Changing a minibinder against a YCII-related protein

The target was a YCII-related domain-containing protein from Actinomycetota.

Target sequence: MPTYLVTYHGNGAPPATPEAQQQAMEAFGAWVASVGDAMVDPGAPLAASKSVSSSGSSDGPTSGRIAGYTLLRAADLDAAVQLVNNHPFISRGGTLQVSEAISIGA

Starting binder sequence: SDSEEDWLKLQAFVYFALKLVVDLRKSGKRPEDYDAELREQIAELRDYAEEEGFPPEFAEAVIDIIRDLYRRRREKQ

Predicted structure:
């Protein structure tokens, strides 16, 4: 069953209050629980980034900041999308990108 | 800023706690060992929260999420 990389895009600002921040993280935990055995790795939040190319490096991403990632397992891309449809990051104005991690046996 | 750094730290703590539970789920431990493992994981989370300086009330809120995740796992068996 393929692995999917979920990347968190957009609104990286903290919720306005500590209570809202805690509520956001509680909702994330509830989402992780709802995904069940399809959860491969809850992932990590991502801090500042740099872009590196043949012309050198620069501060920030080449396109929109990625605020975090998660790894899921699903039968196909549509199934992976269904697992994130109710993700609380979307309710806070964020966007999730879901990408298949192509792998071959070792 | 300090508020962005604090938000990153709070997120990192929660992601760390959830990773522990996901890893415990994958470990294959017998059902009779669930309560002992849960107590051990909670103790580790409290130690981590103290070391990182998180308020005890927040640490207990995260622990409640852990208990809910364990409750849901047990109900599916």
């Amino acid at each position: 069953m393929p692995t999917y990389l979920v990347t968190y895009h957009g609104n990286g600002a903290p919720p306005a209050t500590p209570e809202a921040q805690q509520q956001a993280m509680e909702a994330f935990g509830a989402w992780v629980a709802s995904v069940g055995d399809a959860m491969v790795d809850p992932g990590a939040p991502l801090a500042a980034s740099k872009s590196v190319s043949s012309s050198g490096s620069s501060d920030g991403p080449t396109s929109g900041r990625i605020a975090g990632y998660t790894l899921l397992r699903a039968a196909d891309l549509d199934a992976a999308v269904q697992l994130v449809n109710n993700h609380p990051f979307i309710s806070r104005g964020g966007t999730l990108q879901v990408s298949e991690a192509i792998s071959i046996g070792a | 800023s300090d508020s962005e750094e604090d938000w990153l730290k709070l997120q990192a703590f929660v992601y760390f706690a959830l990773k522990l539970v996901v890893d415990l789920r994958k470990s294959g431990k017998r059902p009779e060992d669930y309560d002992a493992e849960l107590r051990e994981q909670i103790a580790e989370l409290r130690d981590y929260a103290e070391e990182e300086g998180f308020p005890p009330e927040f640490a207990e809120a995260v622990i409640d999420i852990i208990r809910d995740l364990y409750r849901r796992r047990r109900e599916k068996q």

All structures and binding effects described here came from computation, not measurement.

The first variant made F58D and A61P in the binder's third helix, where F58 rested on target Q22 and A61 grazed target E26. Computationally, it bound comparably to the reference, meaning the best design so far, here the starting binder. D58 left the interface while P61 met target Q22, perhaps compensating. Neither change was kept.

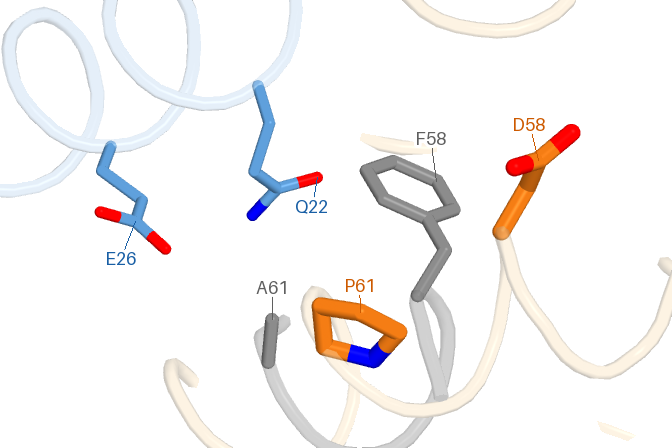
F58D and A61P near target Q22 and E26, with old side chains in gray, new ones in orange and target residues in blue. These views use one predicted model apiece and draw its polar contacts as dashes; the description keeps to bonds found in a majority of the models.

Next came Y15F and R73F. In the binder's first helix, Y15 lay against target F28 and the loop from P42 to P45; R73, in the third, had no lasting contact. The pair was predicted to make the binder superior, and this variant became the reference. F15 kept the same partners, and F73 stayed off the target. Shedding a hydroxyl may suit this largely nonpolar patch, but neither change was tested alone.

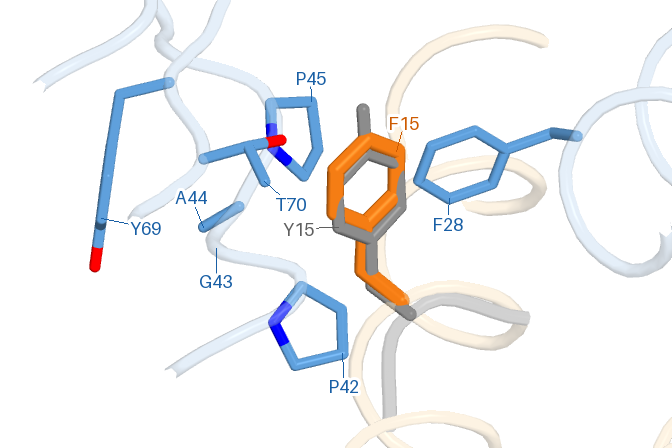
Y15F with target F28, P42 to P45, Y69 and T70.

L18Q and V22L altered the first helix, where L18 touched target F28, G29 and P42, and V22 touched target M39 and P42. The prediction was a large loss for binding, so the reference stood. Q18 retained P42 but exchanged F28 and G29 for V32, while L22 kept valine's partners. A polar amide on a hydrophobic surface, a crowded leucine, or both could have been responsible.

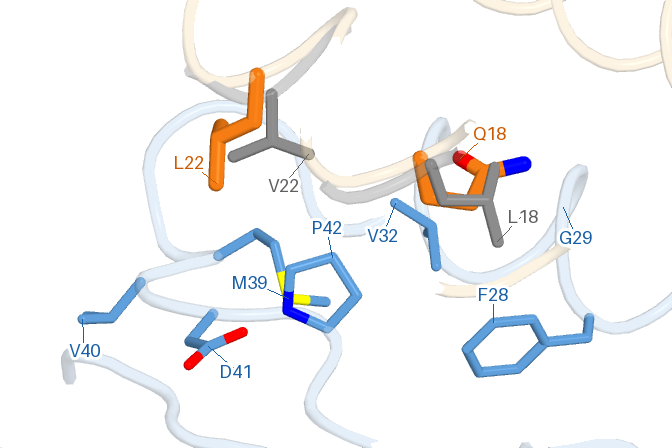
L18Q and V22L among target F28, G29, V32 and M39 to P42.

K19S and R25S replaced two charged residues. K19 touched target P42 and formed a salt bridge with D41; R25 bridged to target D37 and hydrogen-bonded to the G36 backbone. The variant was expected to keep the reference's affinity, and was not adopted. Both bridges vanished, although binder K26 gained a hydrogen bond to the target's M39 backbone. Exposed salt bridges often add little because water competes for the charges.

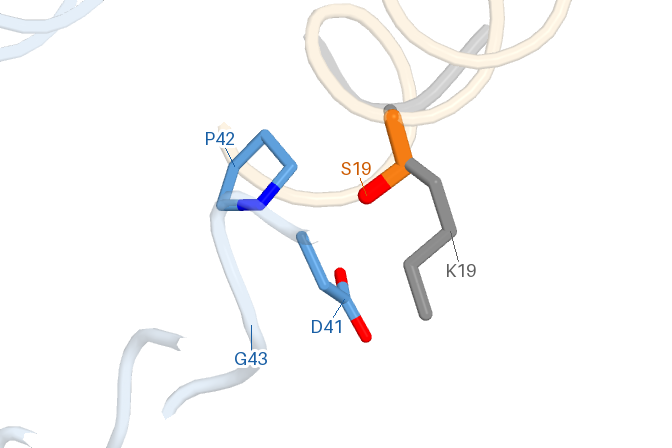
K19S beside target D41, P42 and G43.

F15S removed the ring lying on target F28 and P42 to P45, and K26E replaced a lysine bonded to the target's V40 backbone. In the modelled complex, this variant bound about as favorably as the reference, which stayed. S15 only skimmed the patch, while E26 formed a salt bridge with target R73. That bridge may have offset the missing ring, though the contacts did not settle it.

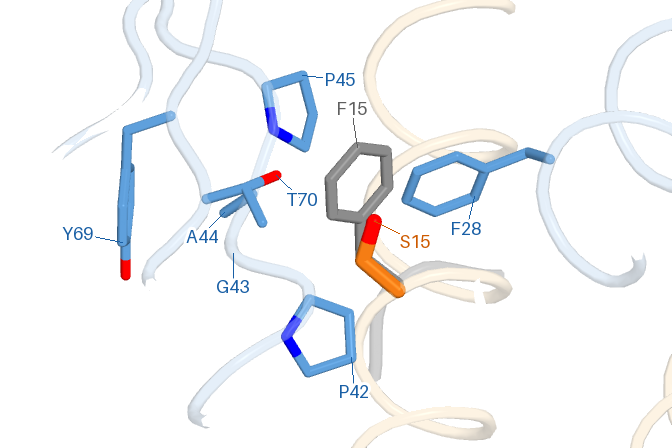
F15S with target F28, P42 to P45, Y69 and T70.

W7I was paired with K19N. W7 spanned target P14, P15, Q21 and M25, and K19 met target D41 and P42. Computationally, this binder compared very unfavorably with the reference and was dropped. I7 lost all those partners, whereas N19 still touched P42 and hydrogen-bonded to D41. Since serine had been tolerated at 19, losing the broad tryptophan ring was the likelier cause.

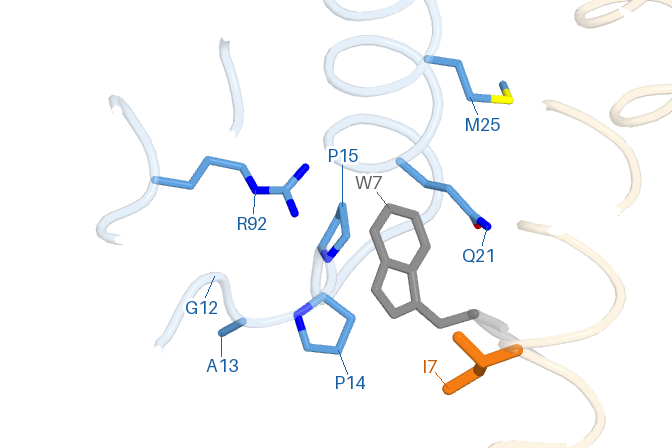
W7I near target G12 to P15, Q21, M25 and R92.

Q11Y and V22I followed. Q11 lay against target M25 and P45, and V22 against target M39 and P42. For predicted binding, the pair made the binder far inferior, and it was set aside. I22 added target V32, but Y11 held only P45, and binder W7 also lost M25. Extra bulk at either position may have disturbed the helix's fit.

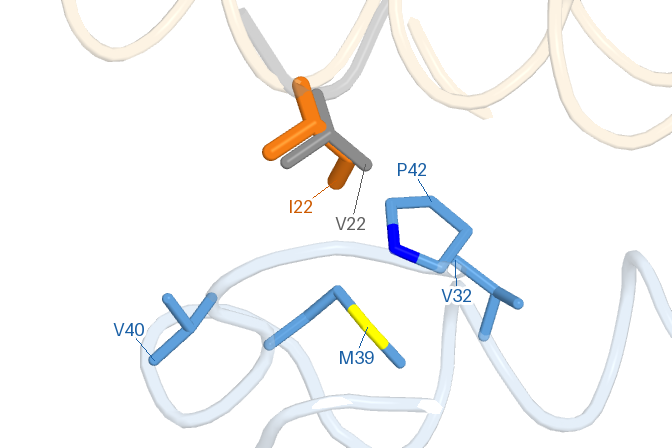
V22I with target V32, M39, V40 and P42.

V14M and V22A changed one valine touching target M25 and another touching target M39 and P42. Together they were a predicted loss for binding and were not kept. M14 reached target F28 as well, but A22 lost M39, and binder Q11, L18 and K19 each lost a partner. Larger and smaller residues at 22 had now both accompanied losses, suggesting a close fit for valine, though each came with another change.

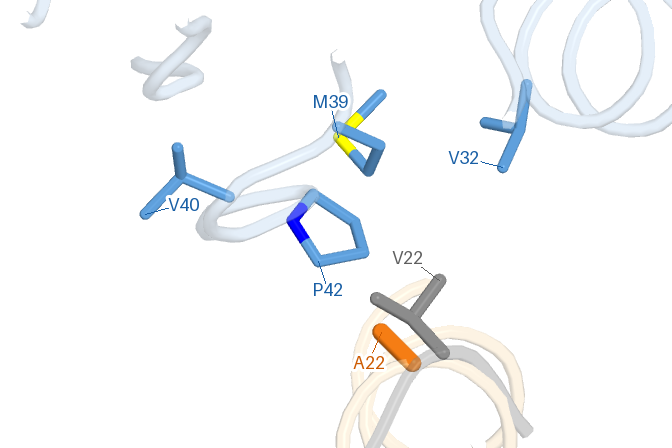
V22A with target V32, M39, V40 and P42.

L8S and L69F replaced leucines in the first and third helices. L8 covered target P45 and A47, and L69 touched target A33. The variant was expected to lose affinity, leaving the reference in place. F69 added target V32, but S8 fell out of contact and binder R72 lost target A33. Serine was probably too small and polar to cover the loop.

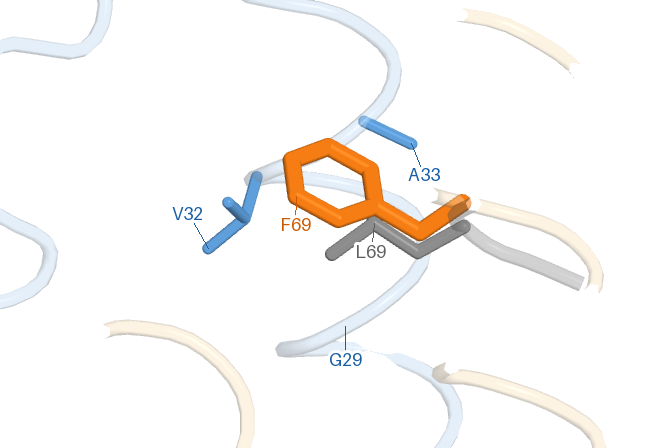
L69F near target G29, V32 and A33.

V14Q came with R74K; V14 touched target M25, and R74 had no regular partner. The modelled variant bound as favorably as the reference and did not replace it. K74 remained uninvolved, while Q14 kept M25 and hydrogen-bonded to its backbone. Binder Q11 lost M25 and R72 lost A33, possibly cancelling any benefit.

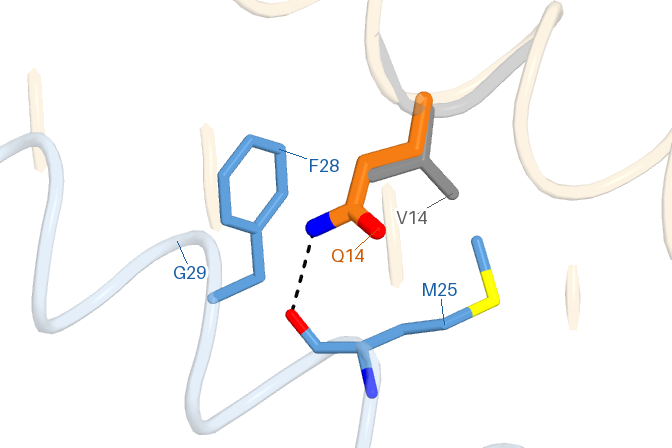
V14Q beside target M25, F28 and G29.

F13L changed a residue without persistent target contact, and R25N changed the arginine bonded to target G36 and D37. Computationally, binding was comparable to that of the reference, which was retained. L13 stayed clear and N25 only brushed D37, while binder K26 moved its backbone hydrogen bond from target V40 to M39. Again the arginine seemed dispensable.

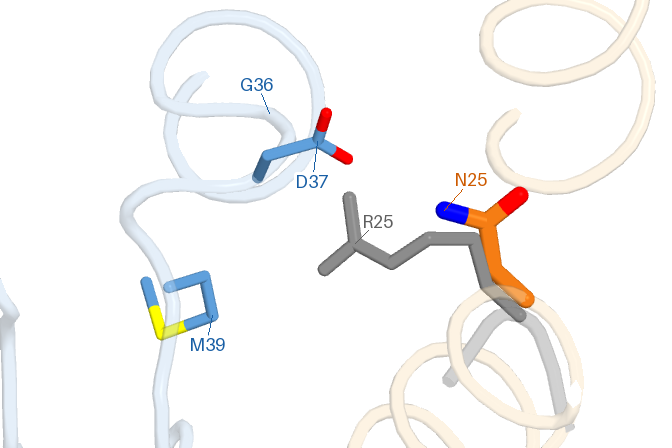
R25N near target G36, D37 and M39.

E4Y and L8W put aromatic rings where E4 grazed target P14 and L8 covered target P45 and A47. They were predicted to make the binder inferior and were discarded. Y4 made only glancing contact with target P14 and R65, while W8 added target L46. The contacts did not explain the loss, although tryptophan may have fitted less comfortably than leucine.

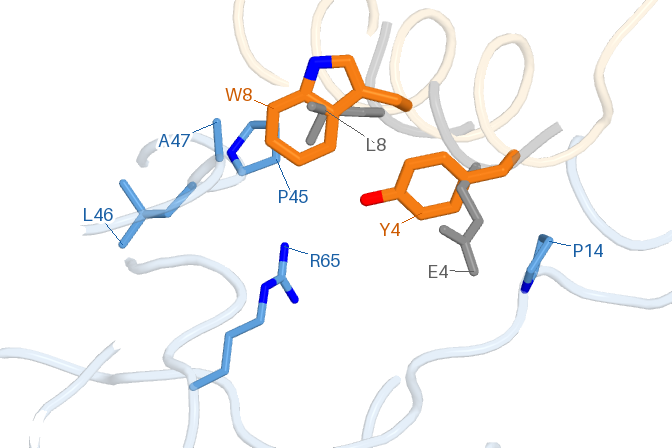
L8W and E4Y with target P14, P45 to A47 and R65.

L8K and F73N replaced the leucine on target P45 and A47 and a phenylalanine with no stable partner. The calculation indicated a loss for binding, and the reference held. Neither new residue engaged the target. Lysine presumably preferred water to the nonpolar loop, though an indirect effect at 73 remained possible.

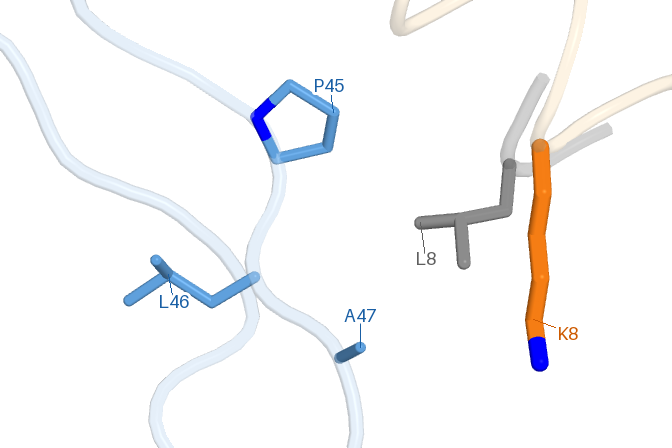
L8K beside target P45, L46 and A47.

E4D shortened the side chain grazing target P14, and R25S removed the arginine bonded to target G36 and D37. Affinity was expected to stay about the same, and neither was carried forward. D4 still grazed P14, and S25 disengaged. Binder K26 traded the target's V40 backbone for those of D37 and M39, and F73 reached target G36, so nearby residues may have compensated.

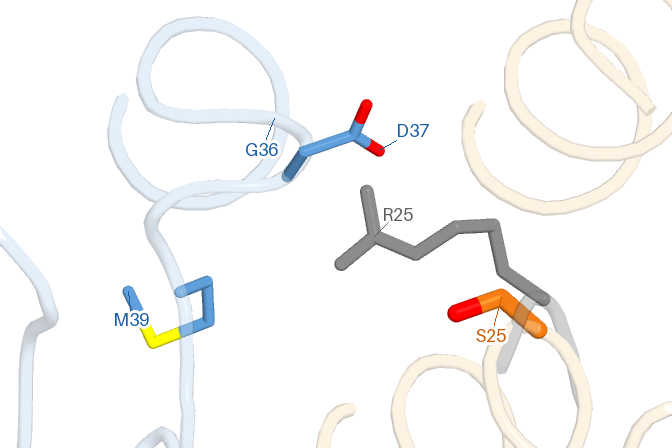
R25S near target G36, D37 and M39.

S3Y and A12I enlarged two small residues: S3 lightly touched target P14, and A12 sat against target P45. In the model, the variant bound less favorably and was rejected. Y3 lay on target P14 and A16 and hydrogen-bonded to the A16 backbone, but I12 had only weak contact with P45, and binder L8 lost target A47. Isoleucine may have been too bulky to let the helix sit close.

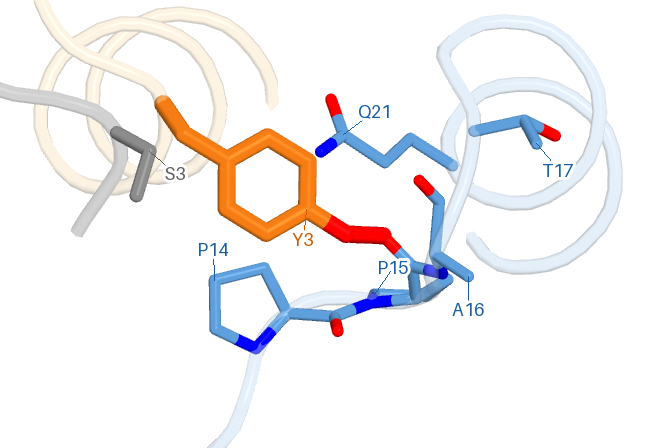
S3Y with target P14 to T17 and Q21.

V14N and I65A changed the valine touching target M25 and a third-helix isoleucine touching target E26. Computationally, this binder compared favorably with the reference and replaced it. N14 kept M25 and hydrogen-bonded to its backbone, while A65 withdrew from the target. Binder F58 gained M25, Q11 lost it, and R72 lost A33. Q14 had bonded similarly without a predicted gain, so asparagine's shorter reach, the room freed at 65, or both may have mattered.

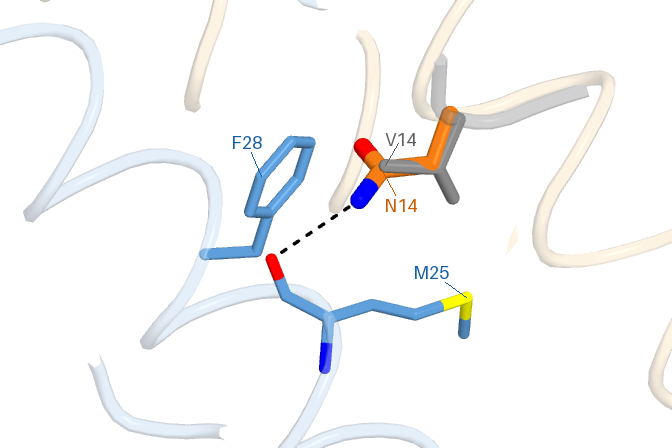
V14N beside target M25 and F28.

That variant was the best overall. Carrying V14N, Y15F, I65A and R73F, it was predicted to bind far better than the starting binder, with a confidently modelled interface.

Final binder sequence: SDSEEDWLKLQAFNFFALKLVVDLRKSGKRPEDYDAELREQIAELRDYAEEEGFPPEFAEAVIDAIRDLYRRFREKQ

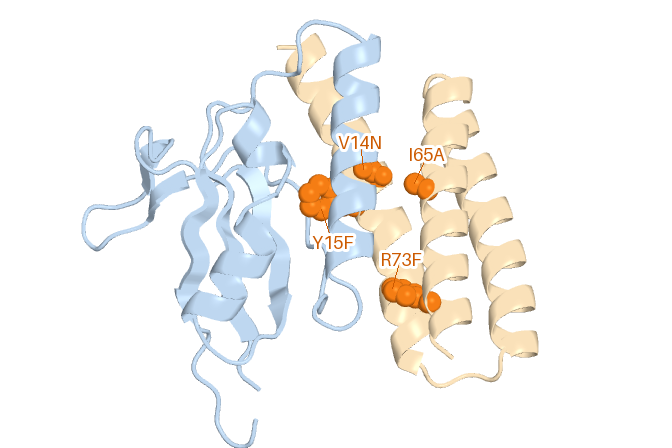
The final complex, with the target in pale blue, the binder in pale orange and side chains that differ from the start as orange spheres.

For this target, the predictions favored a mostly nonpolar face on the binder's first helix: a broad aromatic at 7 against target P14, P15, Q21 and M25, leucine at 8 on target P45 and A47, leucine at 18 on target F28, G29 and P42, and valine at 22 on target M39 and P42. The best design also had phenylalanine at 15, asparagine at 14 bonding to the target's M25 backbone, and alanine at 65, although position 15 tolerated serine alongside K26E. The salt bridges from binder 19 and 25 appeared optional. The predictions argued against shrinking W7, replacing L8, resizing V22, making 18 polar, or adding bulk at 11 or 12. Because changes always came in pairs, each of these preferences remained an inference.